The surface this nanobody covers is mostly helical, with stretches of loop between the helices, and it mixes small, hydrophobic and charged side chains. It belongs to our target, an RNA polymerase sigma-70 region 2 domain-containing protein from Actinomycetes.

Here is the target: MRGKDPGRLSARSNPTLKDRPMLMALAFRMVGSTHDAEDVVQETYARWYAMSPSARAGIKSATAWLVRVAGRICLDHLGSARVRREKYTGEWLP

And here is the starting nanobody: QVQLVESGGGLVQAGGTLKLSCAASGSTYNILAMAWYRQAPGKQRELVASINLLDDTNYADSVKGRFTISKDNAENTLYLRMNSLKPEDTAVYYCKAEKYRRGGSYDYWGQGTQVTVSS

Folding the sequences together gives this model.
Amino acid sequence: MRGKDPGRLSARSNPTLKDRPMLMALAFRMVGSTHDAEDVVQETYARWYAMSPSARAGIKSATAWLVRVAGRICLDHLGSARVRREKYTGEWLP
Amino acid sequence: QVQLVESGGGLVQAGGTLKLSCAASGSTYNILAMAWYRQAPGKQRELVASINLLDDTNYADSVKGRFTISKDNAENTLYLRMNSLKPEDTAVYYCKAEKYRRGGSYDYWGQGTQVTVSS
């Protein structure tokens, strides 16, 4: 029997890239552009890897966490765009 | 960036109840988790309870079944309900938020609220 598969290290600690297509679909539905959806997904994984070991250890479902964070990033993206539009148009209102 | 303000501490008799609050203000949108810590005189600061954005909770063994962490996202407020208080629970209680920022995550701490449990 040969030695252990090197891939076991990647499987032990982090969400799989299997979630990426689902996150892309979610983000695209919310932000409406492939470019913006890719940015949301990249930011979502960046937050996962930046998290402290203690905070990550408290997460019961990595997939659920990724979905929730991607959704929040999308809402922040939409909120920022709305704020800029409201500021721009607020001058014509009293 | 994030300002955390604890309240609800005080003097209480053993067996009593207190509810601590931690109001978060400022830039709160990238908070990954929040927690309560405590520090008794002469001891290191220790985790009491934590909650994440999915409401996964964790408790120190010494407080399980007596303390409850919760949050109100609409009010940006974290709570700790403390029942069946013991003299050993006497400590300064600190609220902590772990926030994501470019380049990593960072801890933000409140100034603390004193809880004193008399026998």
């Amino acid at each position: 029997m040969r030695g252990k598969d090197p891939g076991r290290l990647s499987a032990r600690s982090n969400p799989t890239l299997k979630d990426r297509p689902m996150l892309m679909a979610l983000a695209f539905r919310m932000v409406g552009s492939t470019h913006d959806a890719e940015d949301v997904v990249q930011e979502t994984y960046a937050r996962w890897y930046a998290m402290s070991p203690s905070a990550r250890a408290g997460i019961k479902s990595a997939t659920a966490w990724l979905v929730r964070v991607a959704g929040r990033i999308c809402l922040d993206h939409l909120g920022s765009a709305r704020v800029r539009r409201e500021k721009y148009t607020g001058e014509w209102l009293p | 960036q994030v300002q955390l303000v604890e309240s609800g501490g005080g003097l209480v008799q053993a067996g009593g109840t207190l509810k601590l609050s931690c109001a978060a203000s400022g830039s709160t949108y990238n908070i990954l988790a929040m927690a309560w810590y405590r520090q008794a005189p002469g001891k290191q600061r220790e985790l009491v309870a934590s909650i994440n954005l999915l409401d996964d909770t964790n408790y120190a063994d010494s407080v399980k079944g007596r303390f409850t962490i919760s949050k109100d996202n609409a009010e940006n407020t974290l709570y700790l309900r403390m029942n069946s208080l013991k003299p050993e629970d006497t400590a300064v209680y600190y609220c902590k938020a772990e926030k994501y920022r470019r380049g990593g995550s960072y801890d933000y701490w409140g100034q603390g609220t004193q809880v004193t449990v008399s026998s």

Every structure and every change in binding we discuss comes from computer prediction, not from measurement. Numbering runs sequentially along each chain, with no antibody scheme. The residues we mutate are always the binder's, and each trial starts from the best design so far and is judged against it.

## Trial 1: positions 30 and 33

We begin in CDR1, with Asn30 to Trp and Ala33 to Thr. Asn30 hydrogen-bonds to target Arg47, and Ala33 grazes target Ala55. The prediction is a far better binder, so we keep both mutations.

Trp30 lies against the target's Arg47, Val69, Arg72 and Ile73 and hydrogen-bonds to its Asp76, while Thr33 settles onto Ala55. Binder Leu53 and Ser105 each lose an interaction. The indole, a broad nonpolar face with a hydrogen-bond donor, seems well suited here, though we cannot divide the credit.

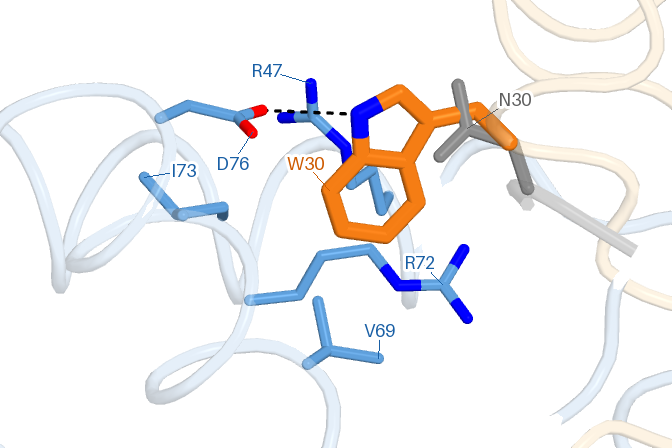
Asn30 to Trp beside target Arg47, Val69, Arg72, Ile73 and Asp76, with the old side chain gray, the new one orange and the target's residues blue. Each close-up shows one of several predicted models, with close polar atoms joined by dashes; the discussion ignores those that don't recur across predictions.

## Trial 2: positions 53 and 100

Next come Leu53 to Phe in CDR2 and Tyr100 to Leu in CDR3. The Leu53 backbone hydrogen-bonds to target Arg68, and Tyr100 rests on target Ala46, Arg47 and Ala50. With these mutations, the target is expected to find a much looser partner.

No reliable pose emerges, so we have no new contacts to read. Leucine may cover the helix less well than a flat ring, or phenylalanine may fit poorly.

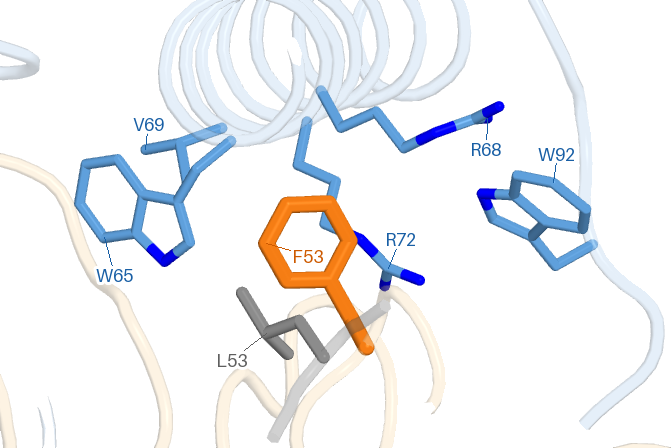
Leu53 to Phe, with target Trp65, Arg68, Val69 and Arg72.

## Trial 3: positions 56 and 100

Now take Asp56 to Asn and Tyr100 to Glu. Asp56, in CDR2, leans on target Lys60 and hydrogen-bonds to its backbone; Tyr100 covers target Ala46, Arg47 and Ala50. Predicted binding shows a large loss.

The placement is uncertain. Removing a negative charge beside a lysine could hurt, as could putting one against alanines.

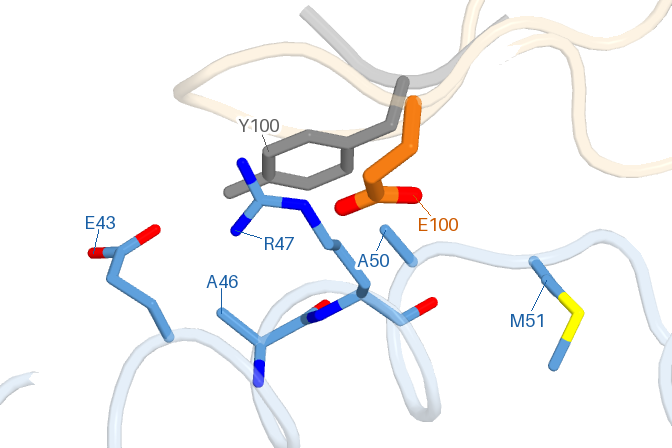
Tyr100 to Glu, overlaid on the earlier pose near target Glu43, Ala46, Arg47 and Ala50.

## Trial 4: positions 57 and 105

Here we make Thr57 to Gln in CDR2 and Ser105 to Trp in CDR3. Thr57 just brushes target Lys60, and Ser105 sits against target Ala50. This is probably a much worse binder.

The model cannot dock it convincingly. A rigid indole might be awkward beside Ala50, but that is conjecture.

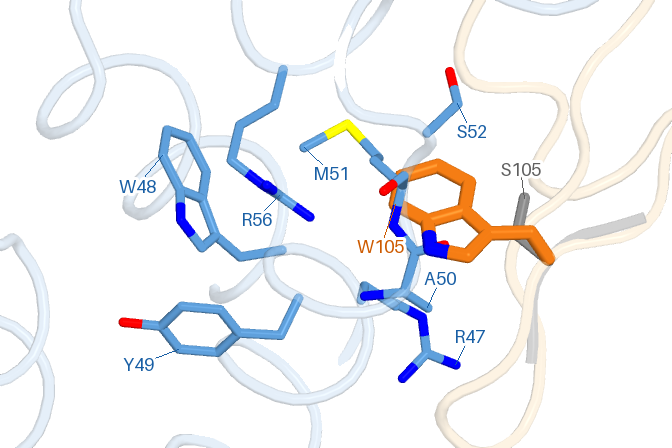
Ser105 to Trp, overlaid on the earlier pose near target Ala50, Met51 and Ser52.

## Trial 5: positions 53 and 54

We turn to Leu53 to Gln and Leu54 to Pro. Leu53 bonds through its backbone to target Arg68, and Leu54 lies across target Ala64, Trp65 and Arg68. The target should, by prediction, hold this variant far more loosely.

There is no dependable pose. Glutamine adds polarity and proline constrains the backbone, so either could disturb this hydrophobic stretch of CDR2.

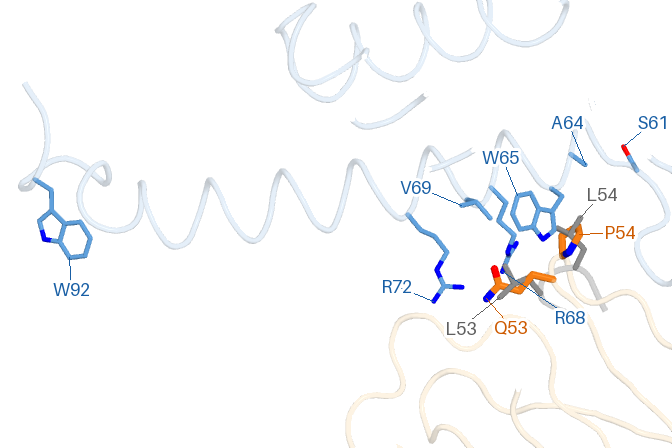
Leu53 to Gln and Leu54 to Pro, with target Ala64, Trp65 and Arg68.

## Trial 6: positions 32 and 56

Consider Leu32 to Phe, in CDR1, with Asp56 to Gln. Leu32 touches target Met51, and Asp56 holds the backbone of target Lys60. Computed binding falls far below the best design so far.

The complex is poorly defined. We have again removed the carboxylate near Lys60, a plausible cause, though the phenylalanine may contribute.

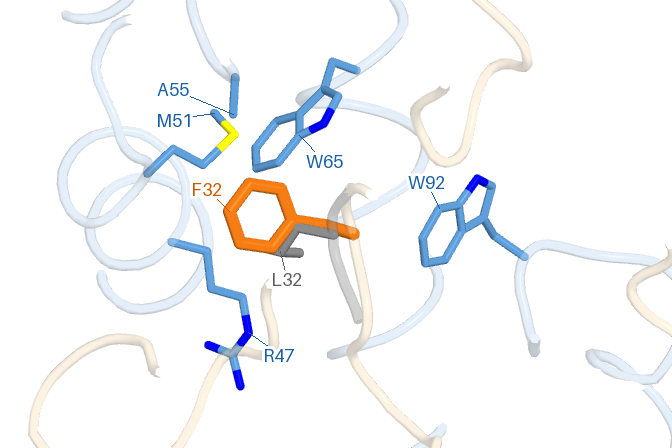
Leu32 to Phe, overlaid on the earlier pose near target Arg47, Met51 and Trp65.

## Trial 7: positions 50 and 58

In CDR2 we try Ser50 to Asn and Asn58 to Trp. Binder Ser50 has no consistent partner, while Asn58 hydrogen-bonds to the backbone of target Gly58. The model predicts a better binder, and both mutations go forward.

Asn50 reaches the backbone of target Ser54, perhaps because its amide extends farther than a hydroxyl. Trp58 only skims target Ala57 and Gly58. The pose also shifts: binder Tyr29 trades target Asp76 for Arg72, Leu53 regains its packing on Arg68, and Leu32 leaves Met51. The gain may come from this whole rearrangement.

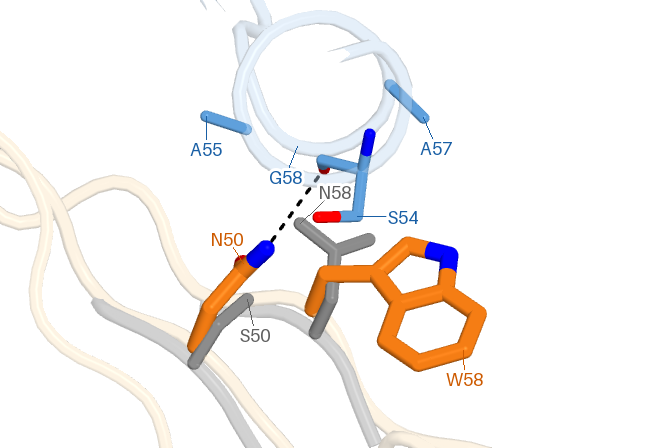
Ser50 to Asn and Asn58 to Trp, with target Ser54, Ala55, Ala57 and Gly58.

## Trial 8: positions 30 and 102

The next pair is Trp30 to Tyr and Arg102 to Asn. Trp30 spans the target patch around Val69 and Ile73 and bonds to Asp76; Arg102, in CDR3, forms a salt bridge with target Glu43. We expect a much looser partner for the target.

No trustworthy pose appears. Tyrosine offers a smaller ring, and asparagine cannot supply the charge, so both are suspects.

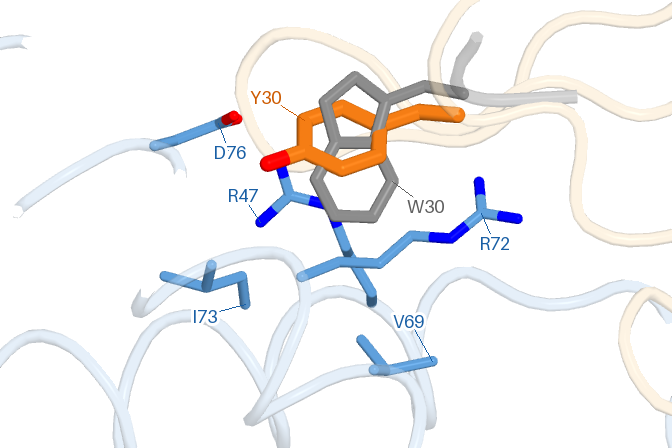
Trp30 to Tyr, overlaid on the earlier pose near target Arg47, Val69, Ile73 and Asp76.

## Trial 9: positions 30 and 54

This time Trp30 to Tyr accompanies Leu54 to Tyr. Trp30 covers target Val69, Ile73 and their neighbors, and Leu54 covers target Ala64, Trp65 and Arg68. The result is a steep drop in modelled binding.

The docking is unresolved. Tyr30 is shared with the previous trial, which hints that being aromatic is not enough there, although it is never tested alone.

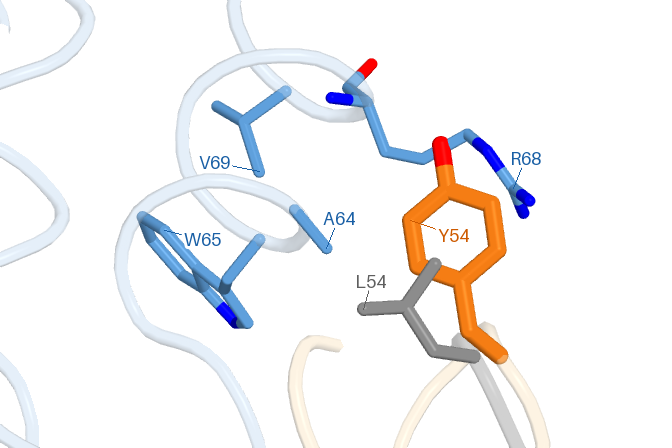
Leu54 to Tyr, overlaid on the earlier pose near target Ala64, Trp65 and Arg68.

## Trial 10: positions 32 and 53

Now we have Leu32 to Lys and Leu53 to Val. Both leucines touch target Trp65, and Leu53 also engages target Arg68. The forecast is a far worse binder.

The model finds no firm placement. Lysine brings positive charge toward an arginine-rich face, and valine shortens the reach toward Trp65; either might be responsible.

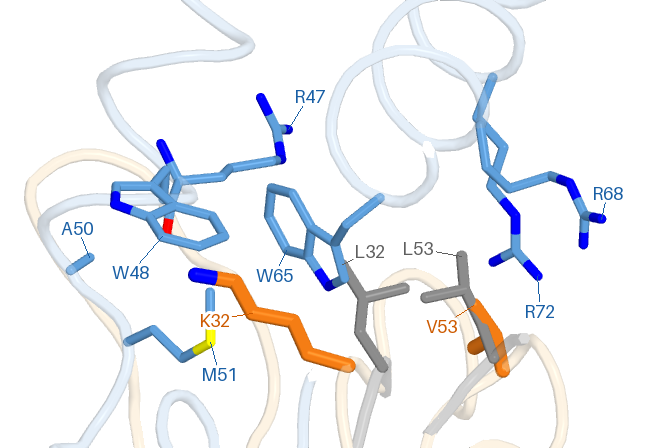
Leu32 to Lys and Leu53 to Val, overlaid on the earlier pose near target Arg47, Trp65 and Arg68.

## Trial 11: positions 29 and 102

Take Tyr29 to Thr, in CDR1, with Arg102 to Tyr. Tyr29 lies on target Arg72 and bonds to it through its own backbone, while Arg102 pairs with target Glu43. The target is predicted to grip this version much more weakly.

Its position is left in doubt. Presumably losing the ring against Arg72, the salt bridge, or both is costly.

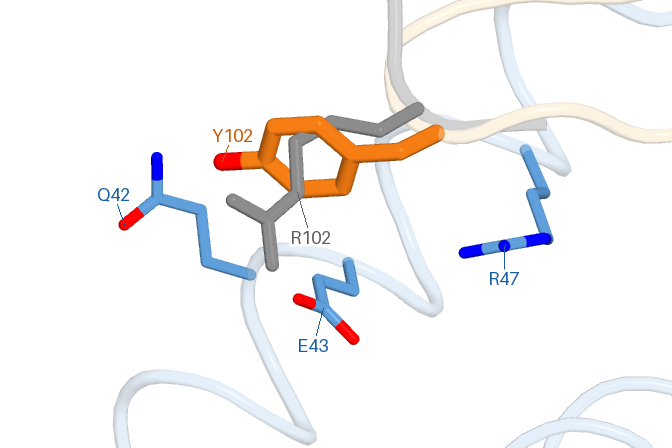
Arg102 to Tyr, overlaid on the earlier pose near target Gln42, Glu43 and Arg47.

## Trial 12: positions 54 and 102

Here the mutations are Leu54 to Asp and Arg102 to Leu. Leu54 nestles against target Ala64, Trp65 and Arg68, and Arg102 bridges to target Glu43. In predicted binding, we get a large loss.

The pose shifts, Asp54 forms a salt bridge with Arg68, and Leu102 finds no lasting contact. Apparently a new ion pair cannot repay the loss of both the leucine packing and the old ion pair.

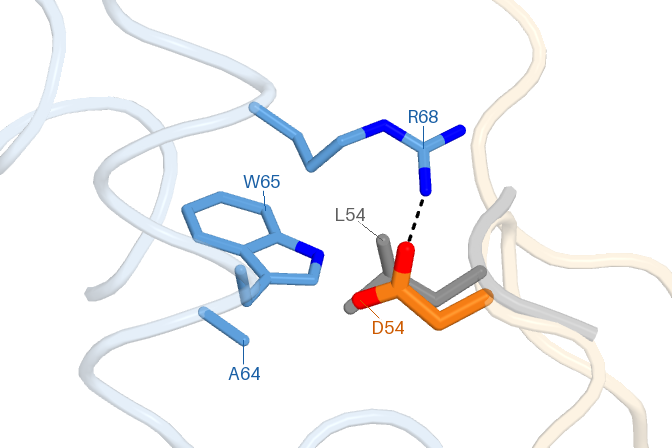
Leu54 to Asp, with target Ala64, Trp65 and Arg68.

## Trial 13: positions 53 and 100

We come to Leu53 to Tyr and Tyr100 to Ile. Leu53 contacts target Trp65 and Arg68, and Tyr100 now rests on target Arg47 and Met51. This one is probably a far poorer binder.

No clear pose results. As in trial 2, we swap aliphatic for aromatic at one site and the reverse at the other, suggesting that shape matters beyond hydrophobicity.

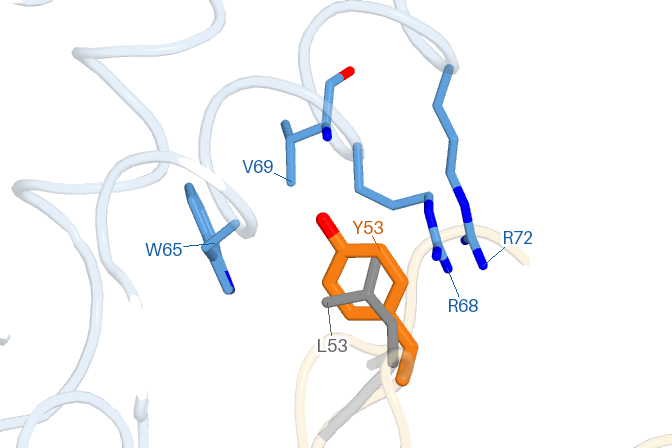
Leu53 to Tyr, overlaid on the earlier pose near target Trp65, Arg68 and Arg72.

## Trial 14: positions 30 and 56

Next are Trp30 to Val and Asp56 to Asn. Trp30 stretches from target Arg47 to Asp76, and Asp56 sits at target Lys60. Built this way, the nanobody is expected to be a much looser partner.

The model settles on no arrangement. Valine can neither cover the indole's area nor donate its hydrogen bond, and the lost charge may add to the cost.

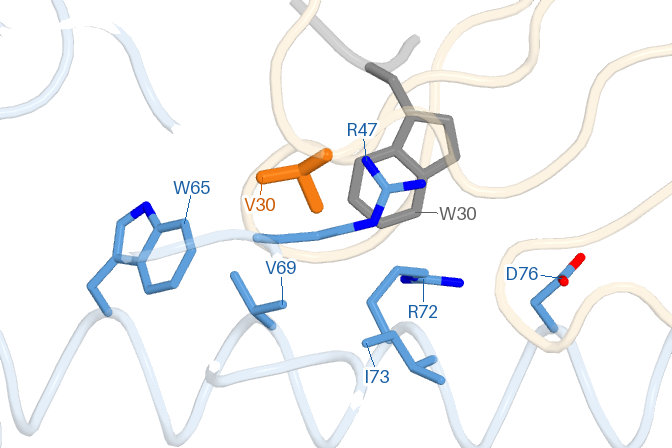
Trp30 to Val, with target Arg47, Val69, Arg72, Ile73 and Asp76.

## Trial 15: positions 56 and 105

Now consider Asp56 to Tyr and Ser105 to Leu. These residues hydrogen-bond to the target backbone, at Lys60 and Ala50 respectively. Computed binding ends up far behind the best design so far.

The pose is unreliable. Both new side chains are more hydrophobic, which may suit exposed backbone groups poorly.

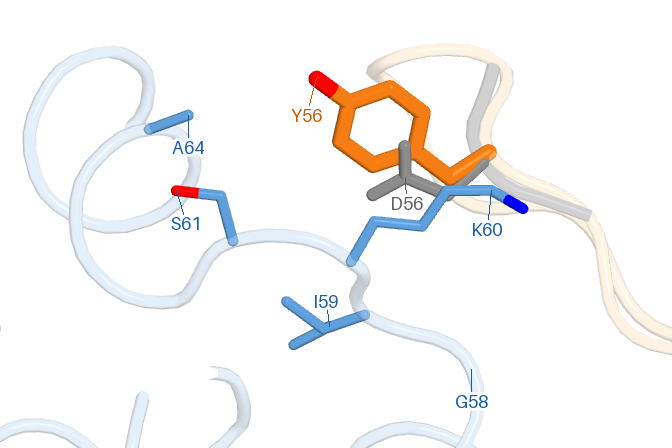
Asp56 to Tyr, overlaid on the earlier pose near target Ile59, Lys60 and Ser61.

## Trial 16: positions 50 and 104

We try Asn50 to Tyr with Gly104 to Leu. Asn50 bonds to the backbone of target Ser54, and Gly104, in CDR3, lightly touches target Ala50. The prediction is a much worse binder.

We get no credible complex. Both mutations add bulk, so crowding is a reasonable guess.

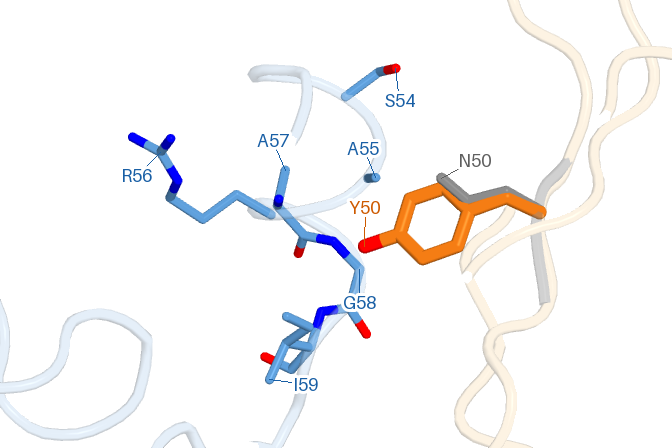
Asn50 to Tyr, overlaid on the earlier pose near target Ser54, Ala55 and Ala57.

## Trial 17: positions 101 and 105

In CDR3 we make Arg101 to Gly and Ser105 to Arg. Arg101 grazes target Arg47, while Ser105 touches target Ala50 and bonds to its backbone. The target is predicted to find a tighter partner, and we carry both forward.

Gly101 makes no stable contact. Arg105 keeps the bond to Ala50 and lies against target Ser52. Unlike tryptophan or leucine, arginine combines flexible reach with a strongly polar tip. Removing Arg101 may also ease repulsion from Arg47, and we cannot separate these effects.

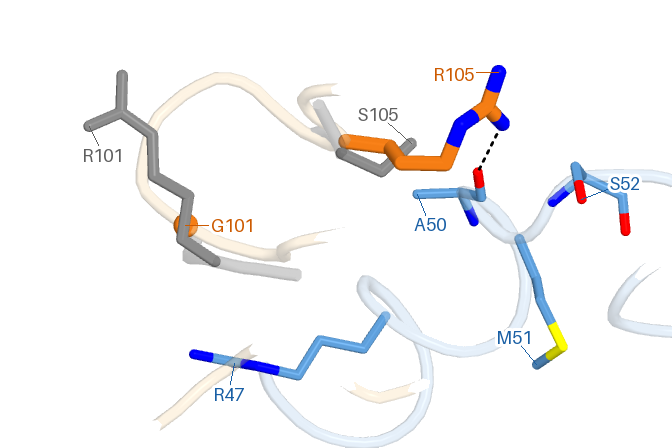
Arg101 to Gly and Ser105 to Arg, with target Arg47, Ala50, Met51 and Ser52.

## Trial 18: positions 30 and 56

We pair Trp30 to Val with Asp56 to Gln. Trp30 still fills its target patch and bonds to Asp76, and Asp56 still holds target Lys60. Modelled binding suffers a large loss.

The placement is again indeterminate. The echo of trial 14 suggests that a longer amide cannot rescue this combination.

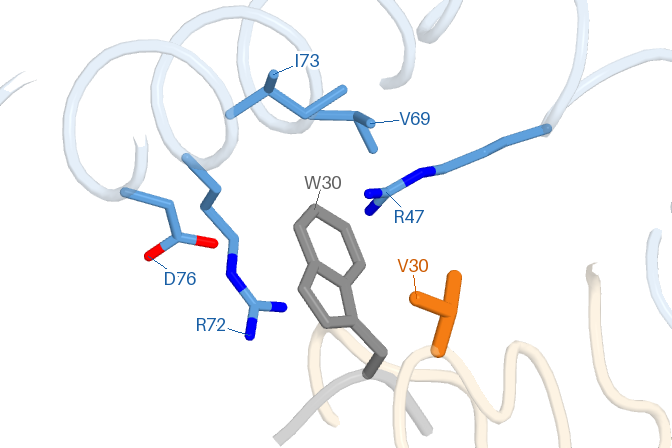
Trp30 to Val among target Arg47, Val69, Arg72, Ile73 and Asp76.

## Trial 19: positions 32 and 57

Here we make Leu32 to Tyr and Thr57 to Asn. Leu32 touches target Trp65, and Thr57 brushes target Gly58 and Lys60. For binding, this is probably a neutral change, and we do not keep it.

Tyr32 meets target Arg47, Trp65 and Val69 and hydrogen-bonds to Arg47, while the Asn57 backbone bonds to Lys60. Binder Tyr29 and Leu53 gain interactions with target Arg72, but Trp30 loses its bond to Asp76, so gains and losses may cancel. Evidently position 32 can accept a ring, which makes Gln56 the likelier culprit in trial 6.

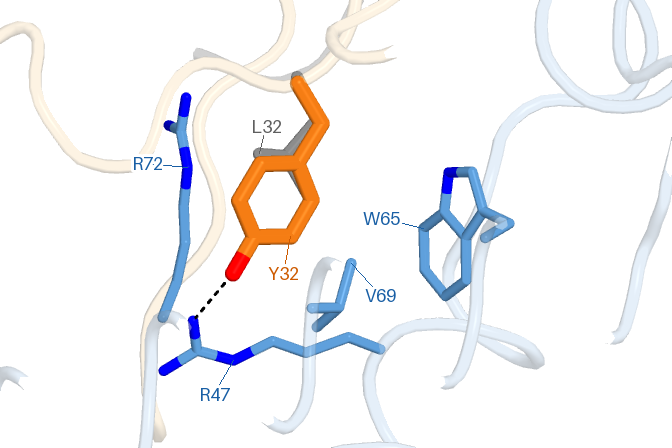
Leu32 to Tyr, with target Arg47, Trp65, Val69 and Arg72.

The overall best design is the one from trial 17: QVQLVESGGGLVQAGGTLKLSCAASGSTYWILTMAWYRQAPGKQRELVANINLLDDTWYADSVKGRFTISKDNAENTLYLRMNSLKPEDTAVYYCKAEKYGRGGRYDYWGQGTQVTVSS

It carries Asn30 to Trp, Ala33 to Thr, Ser50 to Asn, Asn58 to Trp, Arg101 to Gly and Ser105 to Arg. Its interface is confidently modelled, and it is predicted to bind far better than the start.

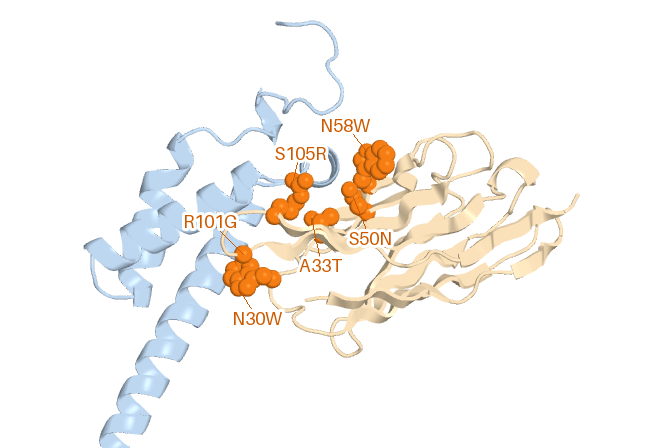
The whole final complex, with the target pale blue, the binder pale orange and side chains that differ from the start as orange spheres.

So what does this target want? Remembering that every mutation came paired, the predictions favor tryptophan at binder position 30, over target Val69 and Ile73 and bonded to Asp76. They favor leucines at 53 and 54 against target Trp65 and Arg68, and tyrosines at 29 and 100 against target Arg72 and Arg47. Position 32 accepts leucine or tyrosine.

Around that core, they favor polar side chains that meet the target backbone: Asn50 at Ser54, Asp56 at Lys60 and Arg105 at Ala50. Binder Tyr37, in the framework, and Glu98 add hydrogen bonds to target Ser54 and Ser52, while Thr33 and Trp58 rest on target Ala55 and Gly58.

The predictions argue against shrinking Trp30, replacing the CDR2 leucines, Asp56 or Tyr100, and putting bulky hydrophobic residues at 105. Every variant lacking Arg102 also fares badly, although its salt bridge is not among the final contacts. And they caution us against judging a design by its new contacts without asking what it gives up.